Sequence variants of a minibinder against a bacterial ChrR-like cupin domain-containing protein

Target, ChrR-like cupin domain-containing protein: MTRQPFVAWAIGAALLAALATSWAQTADHRMISPADLKWADVPSLPPGAKLAVLEGPMSEAVPFTVRIRVPANYRIPSHWHPAVERVTVLSGTFHMGLGDKLDMQKSMPVTAGGMMILQAKTPHFAWTQEETVVQLHGTGPWGVTYVNPADDPRSK

Starting binder: SREAEIRRDFVNLAFAAAPPGDAEAVQRLARLVKEGGPESEIRAAFEATSPGTRRHLIKLLEQIASR

In silico complex, binder last:
Amino acid sequence: MTRQPFVAWAIGAALLAALATSWAQTADHRMISPADLKWADVPSLPPGAKLAVLEGPMSEAVPFTVRIRVPANYRIPSHWHPAVERVTVLSGTFHMGLGDKLDMQKSMPVTAGGMMILQAKTPHFAWTQEETVVQLHGTGPWGVTYVNPADDPRSK
Amino acid sequence: SREAEIRRDFVNLAFAAAPPGDAEAVQRLARLVKEGGPESEIRAAFEATSPGTRRHLIKLLEQIASR
């Protein structure tokens, strides 16, 4: 089925295996400053979003805490999550609405200090006018499913 | 260590590479990497993901390693 890329994927798999080590990880008390955060691209969101993991992983049934930084004039098409989404706005304004299609007229602004709690599998969309940082926390497994699969940046 | 940091960051971020259809395979891959599973099982789990997912996983790993 796959062709020439098998060699590249085999190299990717070998690199992941080299990173695997056999030792137990223990939980510690942590104090995390903003300067300690490691930001990475987020393939599950439209280009421009960055994510930093404070506690995780989000893929397991364990507590997670992450921050998402999005640029000005950013738009997230309607999507849903398999778990409750708890979003606290740290800076900027996160405009958000419910429904299957992004509609700025059906949005509510959430400013710094505000929080949104959405039940699992609730279609919602969001957009920003300025750079905005939010913090998400909850219990995994967590992920992003777009109402319209064509909106999924991972399909592109 | 540098290697341990890259491993932790990859395990934390891998979920974002997978659309719902590959979520279980990526979850298994991340768990194997976290726990230090056999190379053959890690390779099999990686190759069980779709070509699109593998592309995103490699990009994530490159990004993390370049820090």

All structures, and the effect of every substitution, were inferred from computational predictions rather than measured.

Round 1. With F15M, the binder was predicted to hold the target far more tightly. The starting design had no reliable binding pose, whereas M15, in helix 1, packed against target M58 and S59. A flexible methionine probably fitted this loop better than a rigid ring. The variant became the current lead.

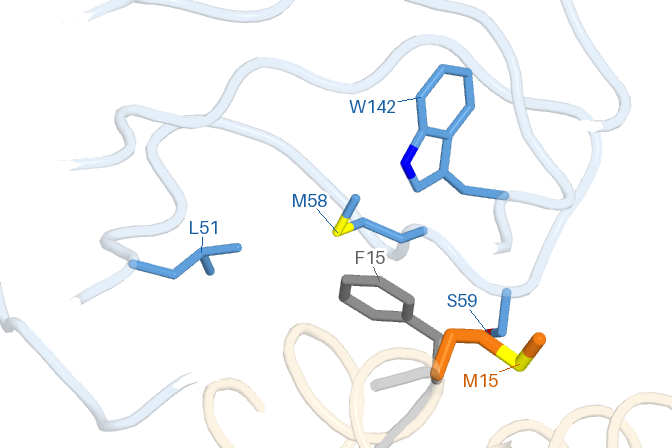
F15M near target L51, M58, S59 and W142, with the old side chain gray, the new one orange and target residues blue. Here and below, any dashes link polar atoms that lie close in one sampled model; the text follows the consensus of the predictions, so the two can differ.

Round 2. R31Q was of interest because it greatly impaired predicted binding. R31, in helix 2, had only grazed target E60, and glutamine made no lasting contact. Attraction between opposite charges may have mattered more than that light touch suggested. R31 was kept.

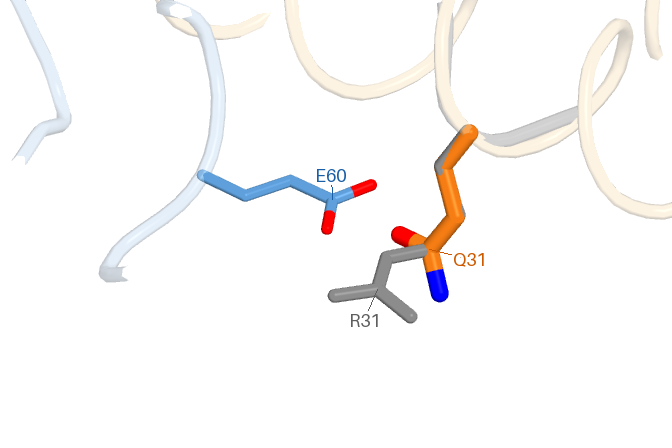
R31Q beside target E60.

Round 3. I6D was expected to lower affinity sharply. I6, in helix 1, had rested on target L19, and the variant could not be placed reliably. A carboxylate was presumably a poor partner for leucine. The lead was unchanged.

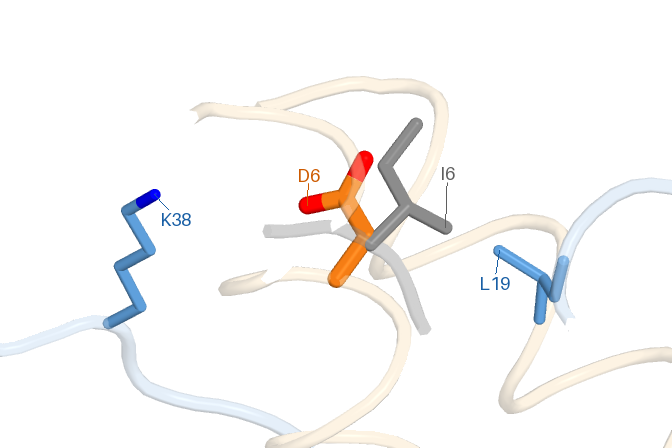
I6D with target L19 and K38.

Round 4. Compared with the current lead, L29W was judged worse in predicted binding and was dropped. L29, in helix 2, had packed against target L16, while tryptophan merely brushed target L15. The pose shifted, perhaps to accommodate the large ring. Binder I6, R7 and F10 lost contacts with target L19, W23 and L16, while binder N12, V33 and E39 met target P57, L15 and L16, respectively.

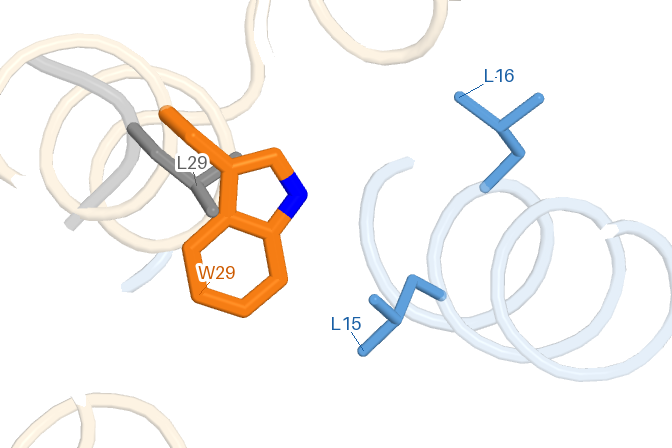
L29W with target L15 and L16.

Round 5. In modelled binding, R43P+F46A+Q63M was a large step backward and was discarded. In helix 3, R43 had contacted target A13, and F46 had covered target W9, A13 and L16. Q63, in helix 4, had lain against target A40 and D41, hydrogen-bonding to the latter's backbone and side chain. No dependable pose remained. A helix-breaking proline, the missing ring or the lost hydrogen bonds could each have contributed.

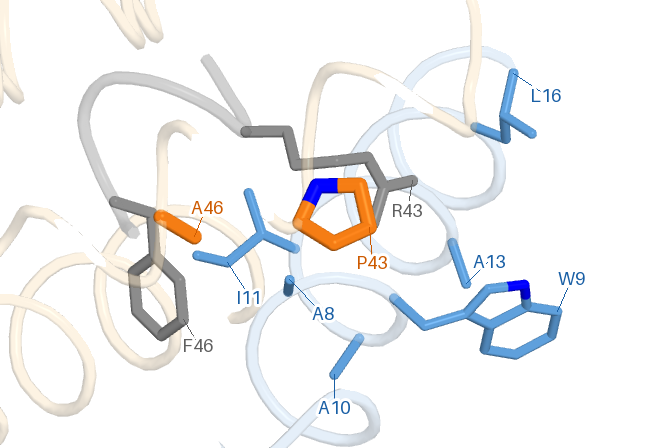
F46A and R43P near target W9, A13 and L16.

Round 6. L61Y appeared to make the binder more potent in the predictions, and it entered the lead. L61, in helix 4, had packed against target L16, but tyrosine found no consistent partner. The pose moved, and binder I6 and R7 left target L19 while binder F10 left target L16. These losses did not explain the gain.

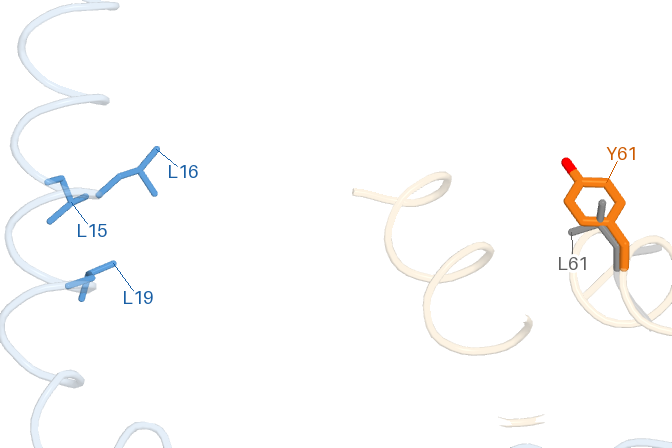
L61Y with target L15, L16 and L19.

Round 7. With N12Y+Q27Y+H56E, predicted binding was far looser, so the lead stood. Binder N12 had contacted target V53, and Q27, in helix 2, target S59 and P141. H56, in helix 4, had rested on target P43 and R154 and hydrogen-bonded to the R154 backbone. The variant had no credible pose. Crowding by the tyrosines or loss of the histidine's fit was plausible, but no substitution was tested alone.

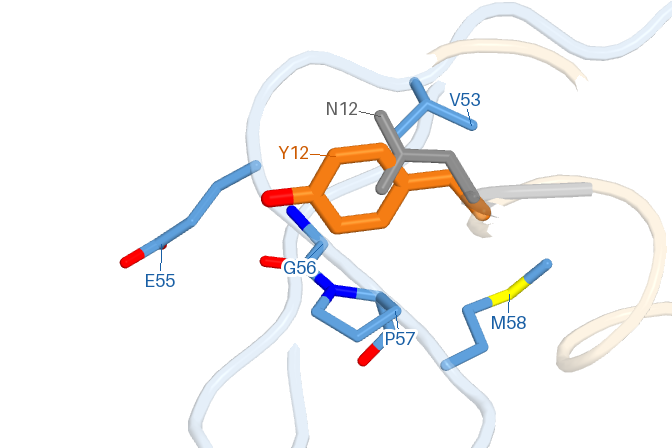
N12Y laid onto the earlier design's pose, near target V53, G56 and P57.

Round 8. V11Y merited attention because it strongly impaired computed binding. Like valine, this helix 1 tyrosine packed against target P57, and it also reached and hydrogen-bonded to target E60. The pose shifted, giving binder Q27, Q63 and R67 new hydrogen bonds. However, binder K34 lost its salt bridge to target E60, and Q27 left target P141. Those losses may have outweighed the gains, and V11 stayed.

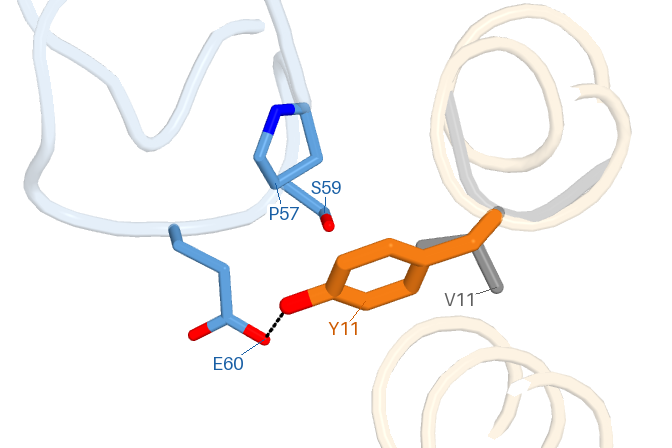
V11Y with target P57, S59 and E60.

Round 9. A17Y was expected to reduce affinity greatly and was not retained. A17, at the end of helix 1, had lightly touched target P43 and R154. With tyrosine the binder's placement became uncertain, suggesting too little room for a large ring.

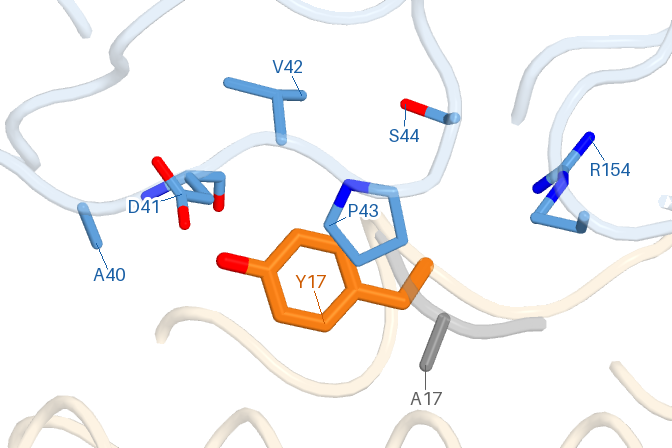
A17Y laid onto the earlier design's pose, near target P43, S44 and R154.

Round 10. Against the current lead, the predicted binding of D9V was judged much worse. D9, in helix 1, had skimmed target K38. Valine packed against that lysine, and binder R7, Q63 and R67 gained contacts, but these apparently did not compensate for removing a negative charge beside a positive one. D9 was kept.

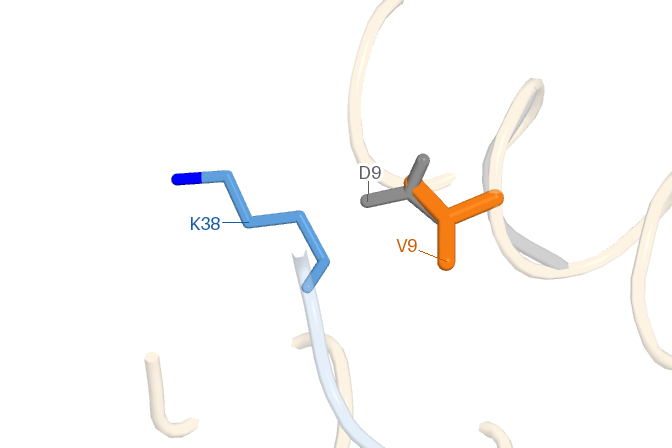
D9V beside target K38, with the old binder laid onto the new pose.

Round 11. For modelled binding, A17Y+A18Y+R67Y was a major setback and was set aside. In the binder's loops, the A18 backbone had hydrogen-bonded to target R154, and R67 had leaned on target K38. The variant lacked a trustworthy pose. A17Y alone had done the same, so the effects of the other tyrosines remained unknown.

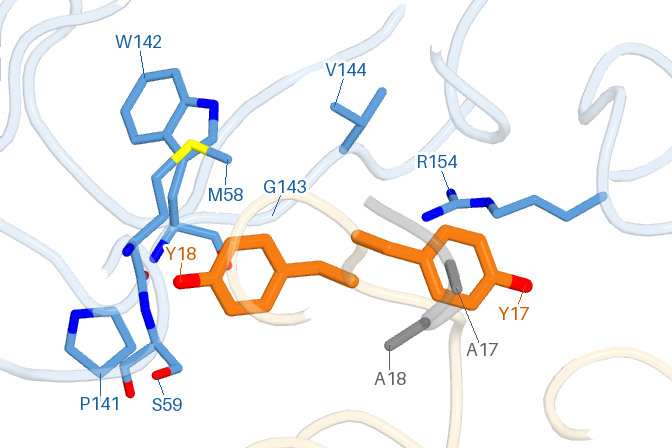
A18Y and A17Y laid onto the earlier design's pose, near target W142, V144 and R154.

Round 12. A16I was predicted to render the binder more potent and was carried forward. Isoleucine preserved this helix 1 position's backbone-to-backbone hydrogen bond with target S44 and added packing against target P43 and M58, probably filling nonpolar space that alanine had left open. Binder N12 reached target G56, and binder Q63 and R67 gained hydrogen bonds to target D41 and W39. Binder V11 left target P57, and binder H56 lost its hydrogen bond to target R154.

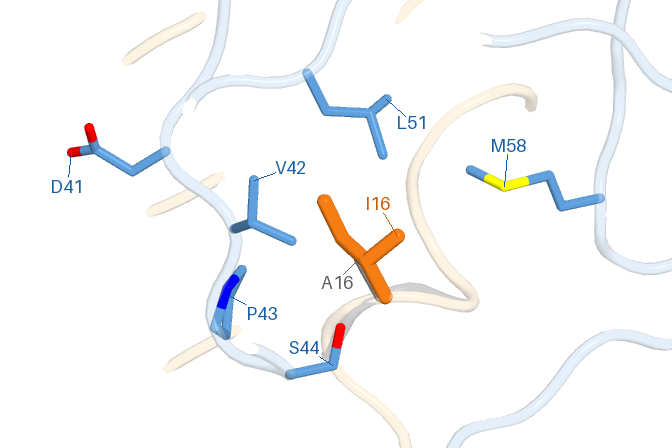
A16I near target P43, S44 and M58, with the old binder laid onto the new pose.

Round 13. With R43Y+G52N+Y61R, the binder was predicted to bind more tightly, and all three substitutions joined the lead. In the preceding lead, binder R43 had contacted target L16, and binder Y61 had come to rest on target L15 and L19. Neither replacement held a steady contact. N52, in helix 4, grazed target R154 and S155, where glycine had no regular partner. As the pose shifted, binder R55 hydrogen-bonded to the target K156 backbone, and binder F10, V33 and I42 lost packing at target L19 and A20. Engaging the target's C-terminus may have helped, but no single substitution could be credited.

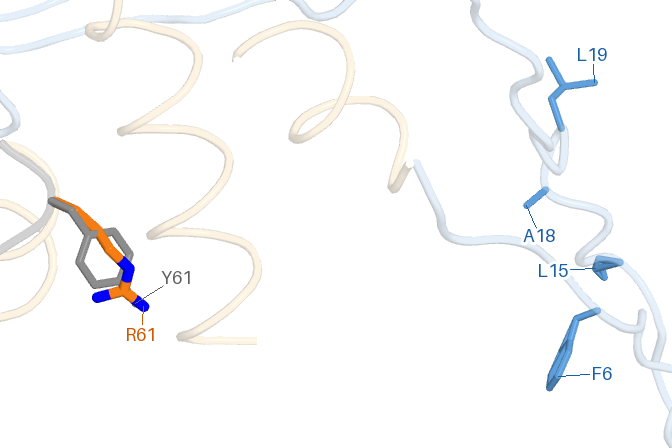
Y61R with target F6, L15, A18 and L19.

Round 14. L13Q was notable because it impaired predicted binding. L13, in helix 1, had packed against target V53. Glutamine touched both L51 and V53 on that target strand, and binder N12 gained target P57, but a polar amide probably suited the nonpolar strand less well. L13 remained.

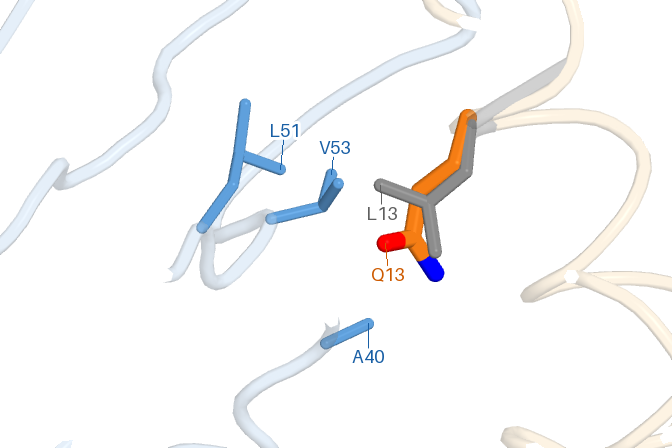
L13Q near target A40, L51 and V53, with the old binder laid onto the new pose.

Round 15. M15A was expected to lower affinity substantially, and the lead was retained. Alanine still contacted target M58 and S59, while binder N12 and Q27 gained packing against target P57 and S59. A methyl group presumably filled the site less completely than methionine, although its partners were the same.

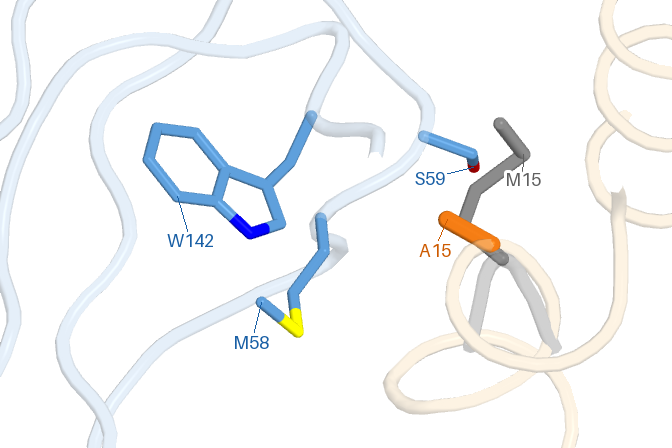
M15A with target M58, S59 and W142.

Round 16. Set against the current lead, M15V+A18W+Q27F was judged far worse in computed binding and was not adopted. Binder M15 had contacted target M58 and S59, the binder A18 backbone had bonded to target R154, and binder Q27 had met target P141. No reliable pose emerged. Shortening residue 15 or adding either ring could have been responsible.

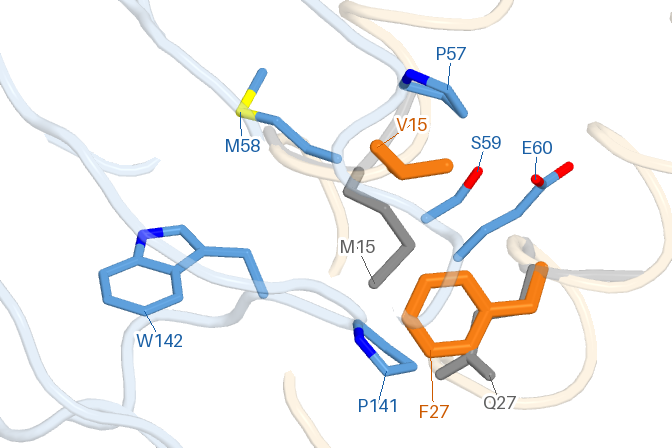
M15V and Q27F laid onto the earlier design's pose, near target M58, S59 and P141.

The best design overall came from round 13 and differed from the start by F15M+A16I+R43Y+G52N+L61R. Its predicted binding was far better than the start's, and its interface was modelled with confidence.

Final binder: SREAEIRRDFVNLAMIAAPPGDAEAVQRLARLVKEGGPESEIYAAFEATSPNTRRHLIKLREQIASR

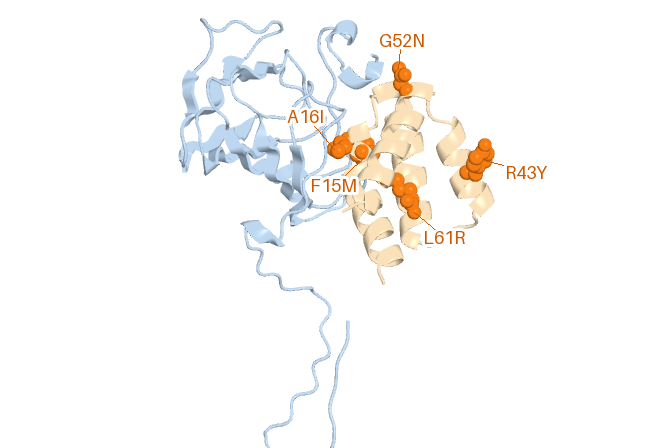
The final complex, with the target pale blue, the binder pale orange and side chains that differ from the start as orange spheres.

The predictions favored an interface built around binder helix 1. Against target M58 and S59, methionine at position 15 was far preferable to phenylalanine or alanine. Nonpolar side chains also suited position 16, where isoleucine met target P43 and M58, and position 13, where leucine met target V53. Position 17 favored small alanine over tyrosine.

Around this center, the predictions favored complementary charges. Binder D9 and K34 formed salt bridges with target K38 and E60, and arginine was preferred to glutamine at position 31. Binder A18, P19 and H56 engaged target R154, while binder Q27, R55 and Q63 met target P141, K156 and D41, although none was tested alone. The changes to avoid were large aromatics at positions 11, 17 and 29, aspartate at 6, glutamine at 13, and loss of charge at 9 or 31. Extra contacts alone did not ensure better predicted binding, and the best design did without packing on the target's hydrophobic stretch from L15 to A20.